# Tuning an antibody Fv against a HigA antitoxin

The target was a HigA family addiction module antidote from an unclassified Janthinobacterium: MSRQHNPPYPGEVIREFLGEMTIPDAATRLGVDHVTLQQVITGAVRISHDMALRLGDVFGTSSEIWSEMQLQFDLYQVGKIKHPKN

The starting binder was an antibody Fv: VH: QVHLVQSGAEVKEPGSSVTVSCKASGGSFSSSVFSWVRQAPGQGLEWMGGIFVKFDITTSAQRFQGRVTFTADESTTTVYMDLSSLRSDDTAVYYCARIRRLRSLLNKIVILNPLDSWGQGTLVTVSS VL: EIVMTQSPATLSLSSGERATLSCRASRSVISSVAWYQQKPGQAPRLLIYDASTRATGFSARFAGSGSGTEFTLTISSLQSEDSAIYYCQQDLGLLGHTFGQGTKVEIK

Co-folded model of the target and the binder:
């Protein structure tokens, strides 16, 4: 997990793990709808528990890495709301 | 064209820790993914885990969970493997290797992750 | 975890014979199998990737095949420099790889 104060954007990490694989092909590999995957990558939809399991299986990581990354990003976003302009 | 040079052999006491370094030259370090593989005398290759340097994302094989840590230092282009609570059956040659990510020409939903560059290996001997 | 199982453990053959090494995955790895050659005192060397694509620097005598769960490495016309241990590896994910236990190839 990153040690930066600003947690990585989860969609960016997914994109980097995909390498040159296209989103439609990645969605096929993950067994999900490609619009759903696009929305997760853009941040319109959070990484669900089910998606974290699929990412872990496909990328060879634990599912917890993905869930924790989303949680840390969510907490960062909440901190920005409580302390705007800081 | 990637070269991986590892730290020298070590002799350790049971219960101690060891850190093996692996300095990479060539290629882009921050975008690299490295694996660590060990081989006990007369035995096969054993995958220990790996690190995606850019995000400091690591995975370890379950048998090493709680004992192994992988880190990277971008300023020295060096990755590290730290193994703690050493015991005699940890005596092995420890290799670092770099993953070369390749798109499969046979199957468009596959990204290949072979280990195309290997360090020279580091013998760690844990005295009985 | 995906378990890779190799057979036989040792293959002793005469020069010029054909060696056939088997590798089986506990579940489908599609075509994501690599083979490595390791000679005594040396680091492993990538030989085959994508199940059948030969790495540069290896003779056409080396051929890989298979998909799904069953994979084969064939060495036609075995030569003395082919004496080594051969490992298969699944590399399906970016991380979380596993190796077979190896097949030792010897020249009688």
């Amino acid at each position: 997990m990153s040690r930066q104060h600003n947690p990585p954007y989860p969609g960016e990490v997914i994109r980097e793990f995909l390498g040159e694989m296209t989103i439609p092909d990645a969605a096929t590999r993950l067994g999900v709808d490609h619009v759903t995957l696009q929305q997760v990558i853009t941040g319109a939809v959070r990484i669900s528990h089910d998606m974290a399991l699929r990412l872990g299986d496909v990328f060879g990581t634990s599912s917890e890495i993905w869930s924790e990354m989303q949680l840390q990003f969510d907490l960062y976003q909440v901190g920005k709301i409580k302390h705007p302009k800081n | 064209q990637v070269h991986l040079v590892q730290s020298g052999a070590e002799v350790k006491e049971p219960g101690s820790s060891v850190t093996v370094s692996c300095k990479a030259s060539g290629g882009s370090f921050s975008s690299s993914v490295f694996s660590w593989v060990r081989q006990a005398p007369g035995q096969g290759l054993e995958w220990m885990g790996g690190i995606f340097v850019k995000f400091d994302i690591t995975t370890s094989a379950q048998r090493f969970q709680g004992r192994v840590t992988f880190t990277a230092d971008e300023s020295t282009t060096t990755v590290y493997m730290d193994l703690s609570s050493l015991r005699s059956d940890d005596t092995a040659v420890y290799y670092c290797a770099r993953i070369r990510r390749l798109r499969s020409l046979l199957n468009k939903i596959v990204i290949l992750n072979p280990l195309d560059s290997w360090g020279q290996g580091t013998l760690v001997t844990v005295s009985s | 975890e995906i378990v890779m199982t190799q057979s036989p453990a040792t293959l002793s053959l005469s020069s010029g014979e054909r060696a056939t090494l088997s590798c089986r995955a506990s579940r489908s790895v599609i075509s994501s199998v690599a083979w490595y050659q390791q000679k005594p005192g040396q680091a492993p060397r990538l030989l085959i990737y994508d199940a059948s694509t030969r790495a540069t620097g290896f003779s056409a005598r080396f051929a890989g095949s298979g998909s799904g769960t069953e994979f084969t490495l064939t060495i036609s016309s075995l030569q003395s420099e082919d004496s080594a241990i051969y490992y298969c590896q699944q590399d399906l994910g970016l991380l979380g790889h596993t190796f077979g236990q190896g097949t030792k190839v010897e020249i009688k």

The site combined acidic residues (E16, D25, D57), a hydrophobic patch around F17, the basic R29 and exposed backbone at F59 and G60. The heavy chain (HC) met E16 and F17 with CDR-H2 and reached D25 with CDR-H3, while CDR-L3 of the light chain (LC) ran along F59 and G60.

All structures and binding effects were computed, not measured. Numbering is sequential along each chain, and residues without HC or LC belong to the target. Each variant was built on and compared with the template, the best design up to that point.

## HC F52Y + LC L92E

Computed binding went down with this pair. HC Y52 kept its packing on F17 but hydrogen-bonded to E16 instead of packing against it. LC E92 traded leucine's packing and backbone hydrogen bond at R29 for a salt bridge. The new polar contacts may not have repaid the cost of shedding water, and backbone hydrogen bonds from HC I109 and LC G96 also disappeared.

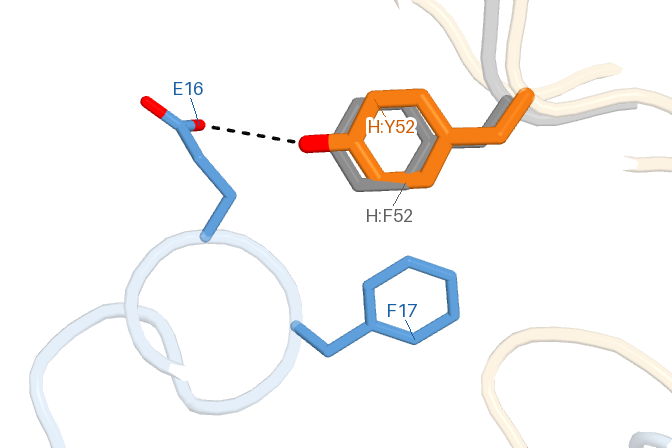
HC F52Y beside E16 and F17, with the old side chain gray, the new one orange and target residues blue. Dashes in these pictures mark polar contacts in a single prediction; the text follows the consensus of the predictions, so the two can differ.

## HC K54R + HC I109R

This variant was predicted to bind much worse and could not be placed reliably on the target. HC K54 had formed a salt bridge with E16, and HC I109 had packed on D25, T28 and R29. An arginine beside R29 might be repelled, though either substitution could have been responsible.

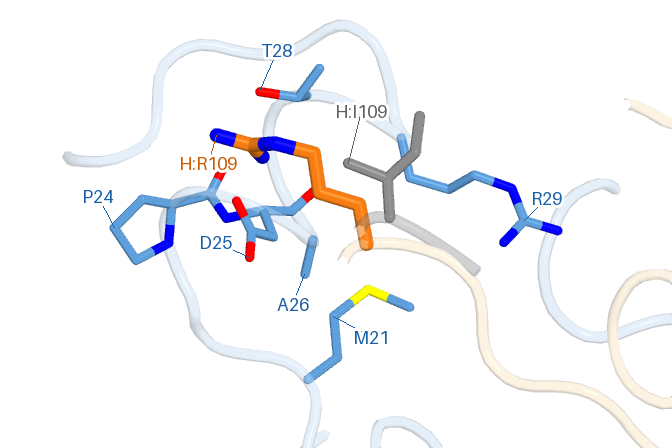
HC I109R overlaid on the template's pose, near D25, T28 and R29.

## LC L92D + LC L95H

Computed binding fell sharply, leaving no dependable structure of the complex. LC L92 had rested on R29, while LC L95 had made a backbone hydrogen bond with F59. Replacing both leucines with polar residues plausibly left CDR-L3 poorly matched to this surface.

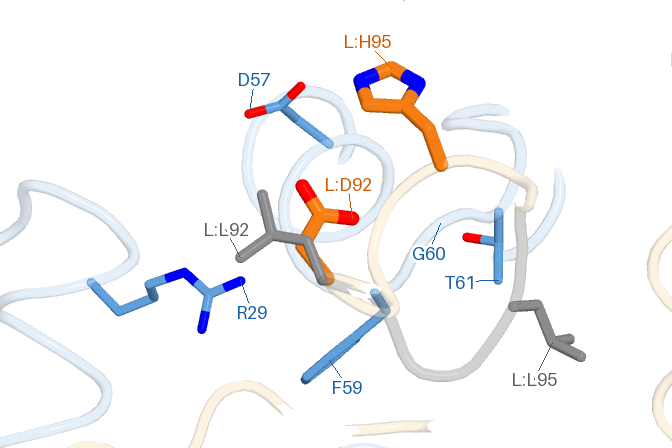
LC L92D + LC L95H overlaid on the template's pose, with R29, D57 and F59 to T61.

## HC K108R + LC G93Q

Computed binding went up, and this variant became the template. HC R108 preserved lysine's packing and salt bridge with D25. Where glycine had only grazed the target, LC Q93 hydrogen-bonded to the D57 backbone and packed on F59 and G60, although LC G96 lost its bond to G60. Glutamine's added reach is the likelier explanation, but the substitutions were not tested separately.

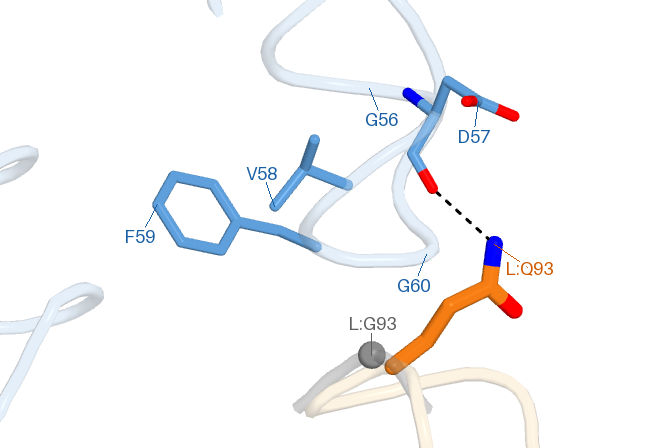
LC G93Q beside the target stretch from G56 to G60.

## HC K54R + HC R101I

The prediction here was for much weaker binding, with no trustworthy pose. In the template, both residues had engaged E16: HC K54 through a salt bridge and HC R101 through a hydrogen bond to its backbone. Isoleucine's side chain cannot donate that bond, and arginine may have fitted less well than lysine.

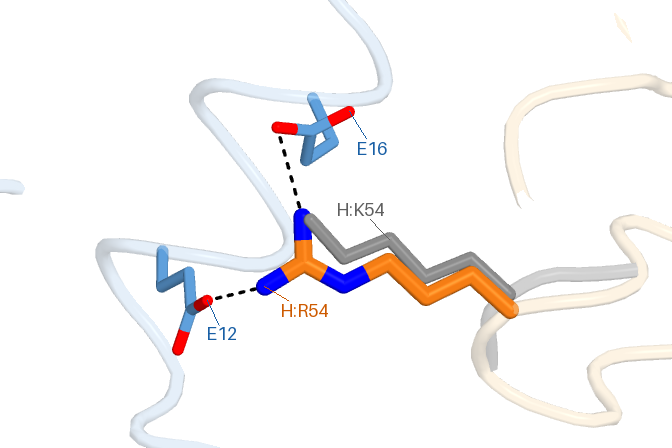
HC K54R with E12 and E16.

## HC R108K + LC L95P

This combination was predicted to bind far worse, and its position on the target was uncertain. Lysine at HC 108 had already paired with D25 in the starting design, so suspicion fell on proline. It lacks an amide hydrogen and constrains the chain, which could have disrupted the backbone pairing of LC L95 with F59.

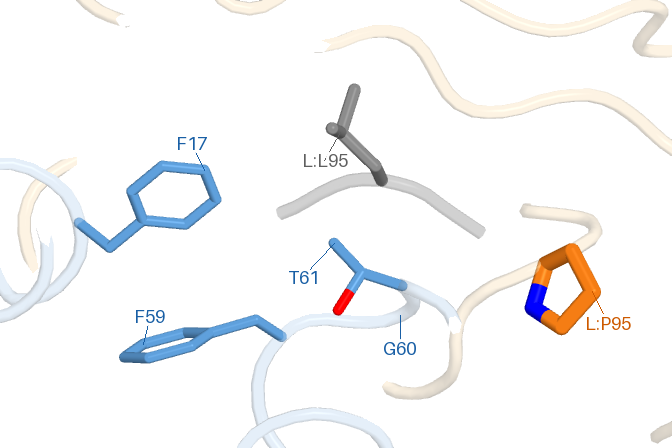
LC L95P overlaid on the template's pose, near F17, F59, G60 and T61.

## LC I30E + LC L95V

Computed binding dropped steeply. LC I30 in CDR-L1 had only brushed R29, and glutamate found no stable partner. LC V95 kept the backbone bond to F59 and added packing on G60 and T61. Elsewhere, HC I57 shifted from I65 to V13 and HC R108 stopped packing on D25, but these mixed changes did not explain so large a loss.

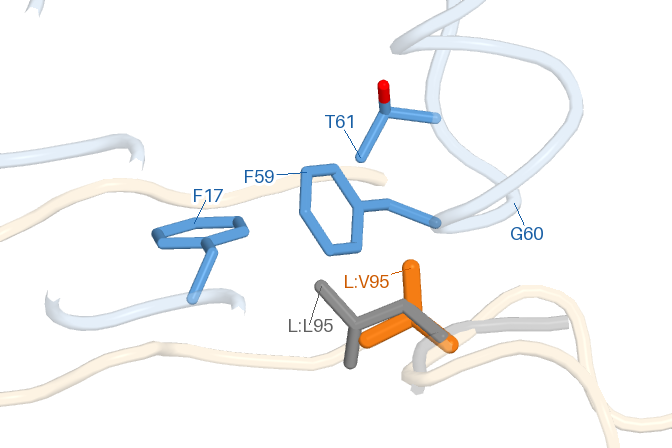
LC L95V with F17, F59, G60 and T61.

## LC I30V + LC L95W

A large decline in computed binding followed. LC V30 made no lasting contact, while LC W95 moved its backbone bond from F59 to G60 and packed on T61. The bulky ring may have displaced the neighboring loops, since LC R27 lost its salt bridge with D57, LC L92 its packing on R29 and HC I109 its packing on T28.

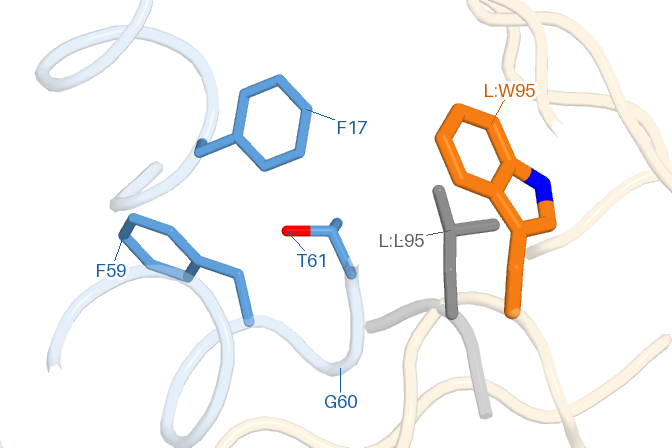
LC L95W with F17, F59, G60 and T61.

## HC R108P + HC I109L

Computed binding held about level, so the template stayed. Proline gave up the salt bridge and packing at D25. HC L109 kept isoleucine's contacts with D25 and T28 and added packing and a backbone hydrogen bond at R29. Either these gains offset the loss, or the salt bridge contributed little.

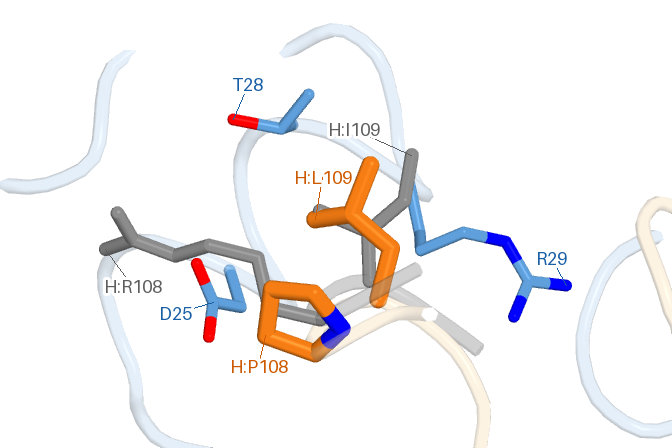
HC R108P + HC I109L with D25, T28 and R29.

## HC F52G + LC G96S

This variant was predicted to bind worse. Removing the HC F52 ring erased its packing on E16 and F17, probably leaving a gap. LC S96 packed on G60, which glycine had scarcely reached, and LC L95 gained contact with F17 and T61, but apparently that was not enough.

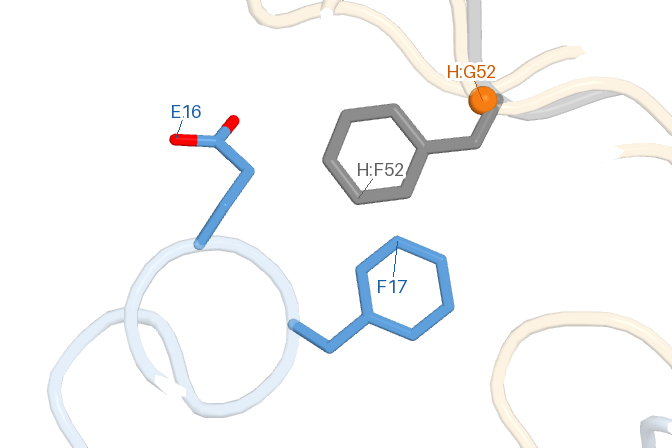
HC F52G beside E16 and F17.

## HC F52L + HC R101I

Computed binding went down a long way. HC L52 still packed on E16 and F17, whereas HC I101 lost the hydrogen bond to the E16 backbone and barely reached the surface. With HC R101I now in two poor variants, the missing arginine looked the likelier cause, though leucine may also have been an imperfect substitute for the ring.

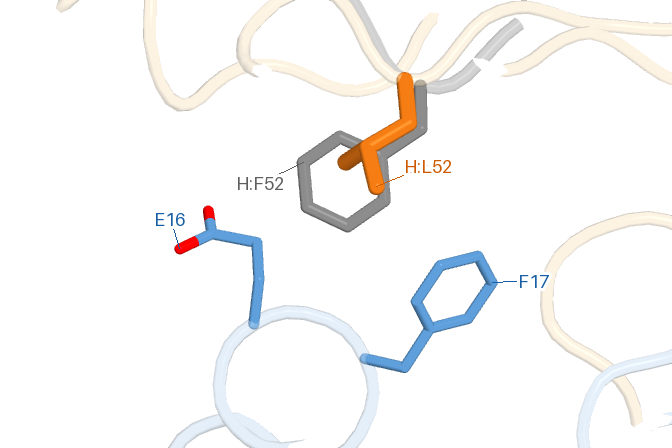
HC F52L beside E16 and F17.

## HC F55P + LC L94F

Predicted binding was far weaker, and no reliable complex emerged. HC F55 had covered V13 and E16, while LC L94 had packed on F17 and paired with the F59 backbone. Proline could have distorted CDR-H2, or phenylalanine could have crowded F17.

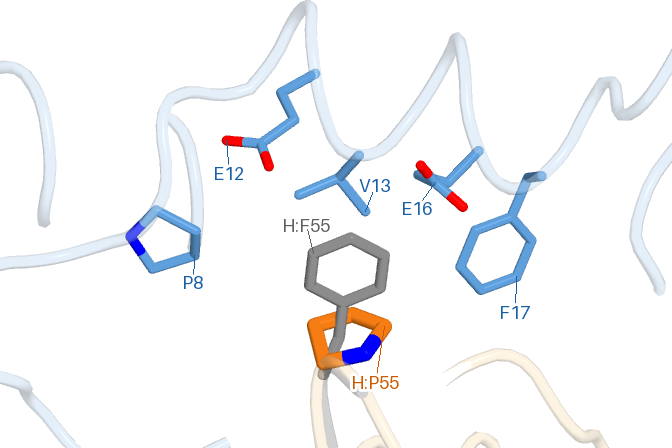
HC F55P overlaid on the template's pose, near P8, E12, V13, E16 and F17.

## LC L95M + LC G96T

This pair was predicted to bind better and was carried forward as the template. LC M95 retained the backbone bond to F59 and added packing on F17 and T61. LC T96 packed on G60 and hydrogen-bonded to its backbone, replacing glycine's faint contact, and HC T59 also met T61. Flexible, unbranched methionine may fit where branched or ring-shaped replacements did not, though threonine could share the credit.

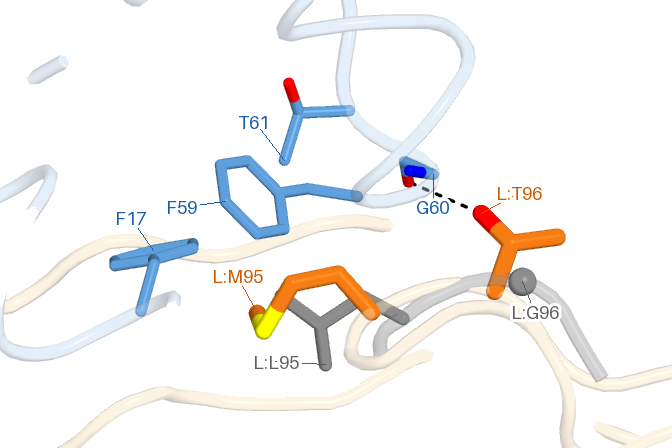
LC L95M + LC G96T with F17, F59, G60 and T61.

## HC I109L + LC L92I

Swapping these isomers left computed binding essentially unchanged. LC I92 packed on R29 as leucine had. HC L109 kept contact with D25 and R29 and added T28 packing and a backbone hydrogen bond to R29. The extra contacts brought no evident benefit, and the template was retained.

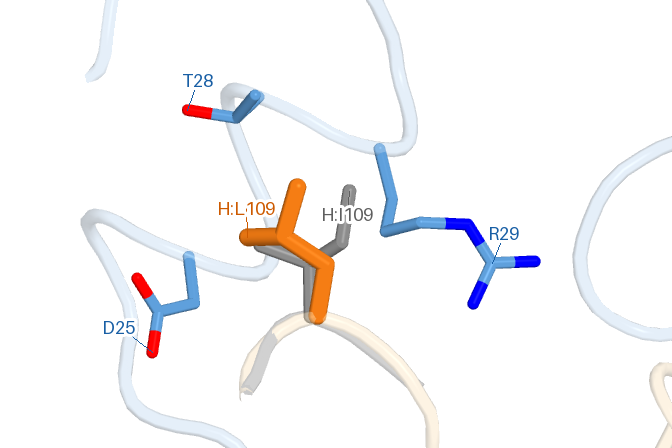
HC I109L with D25, T28 and R29.

## HC R101N + HC R108P

Computed binding went down. HC N101 lost arginine's hydrogen bonds to the E16 and F17 backbone, and HC P108 lost its hold on D25. Proline had been tolerated earlier, albeit alongside HC I109L, which pointed toward HC 101. Asparagine can donate hydrogen bonds but was probably too short to make these.

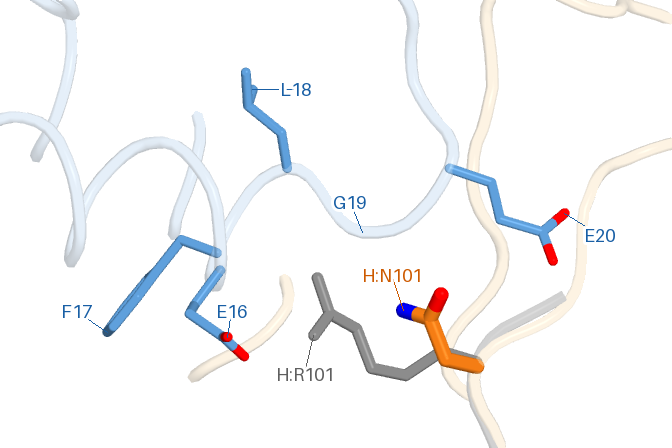
HC R101N beside the target stretch from E16 to E20.

## HC R103K + LC L92I

Predicted binding stayed about the same. HC R103 had hydrogen-bonded to the E20 backbone and formed a salt bridge with D25, and lysine kept neither interaction. LC I92 again preserved packing on R29. The lost contacts may have been dispensable, perhaps because HC R108 also paired with D25.

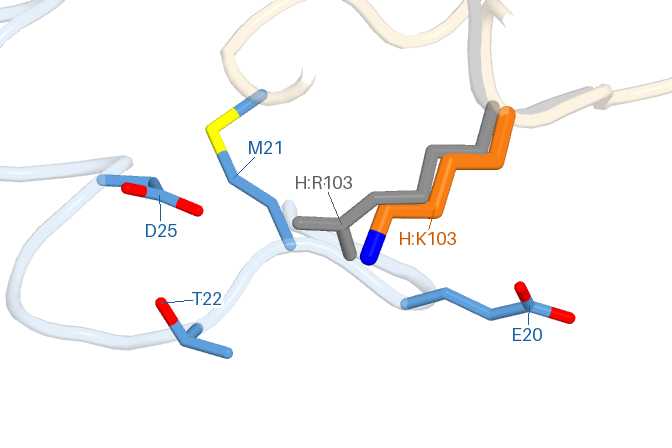
HC R103K with E20, M21, T22 and D25.

## HC R103K + HC I109L

Computed binding showed little change, and the template stood. HC K103 again let go of D25 and only skimmed E20, while HC L109 added its T28 packing and backbone bond to R29. Together with the earlier results, this suggested that both positions accept a close chemical relative.

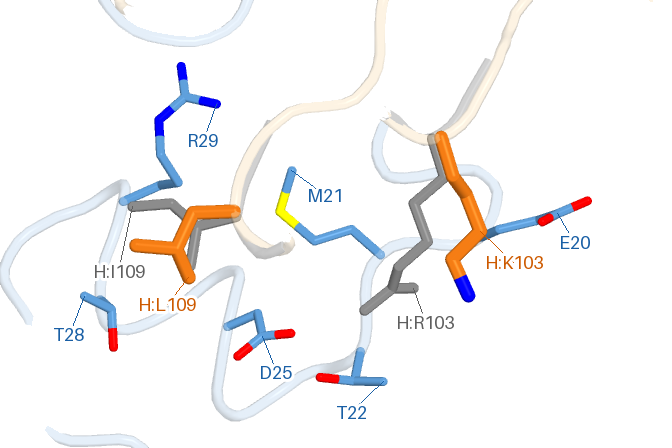
HC R103K + HC I109L with E20 to T22, D25, T28 and R29.

## HC I111R + LC L94I

This variant was predicted to bind much worse. HC I111 had packed on E20 and M21, but arginine made only glancing contacts, including one with the like-charged R29. LC I94 kept leucine's interactions and added packing on F59. Nearby, HC R108 lost its salt bridge and LC Q93 its F59 packing. Putting a charge in a nonpolar packing position seemed the more probable culprit.

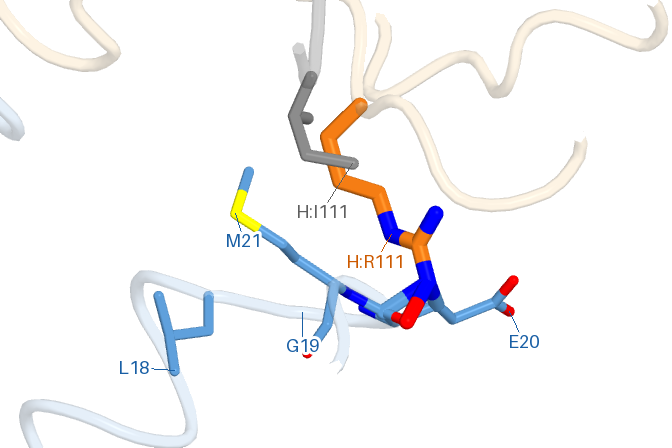
HC I111R beside L18, G19, E20 and M21.

## The resulting design

The best design overall carried HC K108R + LC G93Q + LC L95M + LC G96T. It had a confidently modelled interface and was predicted to bind far better than the start.

Its sequence was: VH: QVHLVQSGAEVKEPGSSVTVSCKASGGSFSSSVFSWVRQAPGQGLEWMGGIFVKFDITTSAQRFQGRVTFTADESTTTVYMDLSSLRSDDTAVYYCARIRRLRSLLNRIVILNPLDSWGQGTLVTVSS VL: EIVMTQSPATLSLSSGERATLSCRASRSVISSVAWYQQKPGQAPRLLIYDASTRATGFSARFAGSGSGTEFTLTISSLQSEDSAIYYCQQDLQLMTHTFGQGTKVEIK

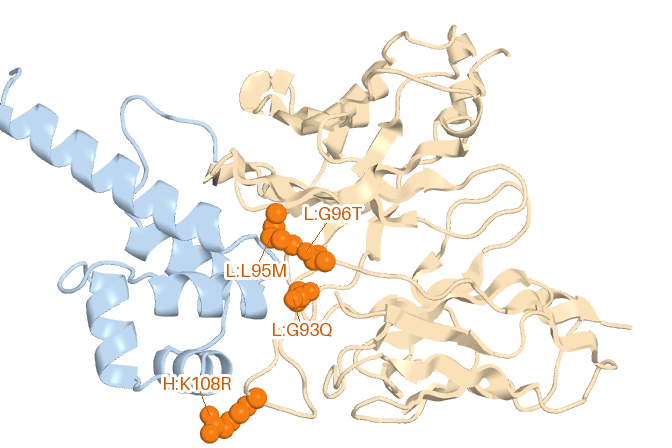
The final complex, with the target pale blue, the binder pale orange and side chains that differ from the start as orange spheres.

## What this target wants from a binder

The predictions favored nonpolar cover around F17, supplied by HC F52, HC I57, LC L94 and LC M95, with HC F55 over V13. They also favored long side chains that donate hydrogen bonds to exposed backbone: HC R101 at E16 and F17, and LC Q93 at D57. CDR-L3 did best when it kept its backbone pairing with F59 and placed threonine at LC 96 against G60.

Aliphatic residues suited HC 109 and LC 92 beside R29, and HC 111 beside M21. The best design kept HC K54 paired with E16 and LC R27 with D57, while individual salt bridges to D25 appeared more negotiable.

The predictions argued against charges at those aliphatic positions, arginine at HC 54, shorter residues at HC 101, replacing HC F52, and rings or valine at LC 95. Because every variant combined two substitutions, each of these preferences remains an inference.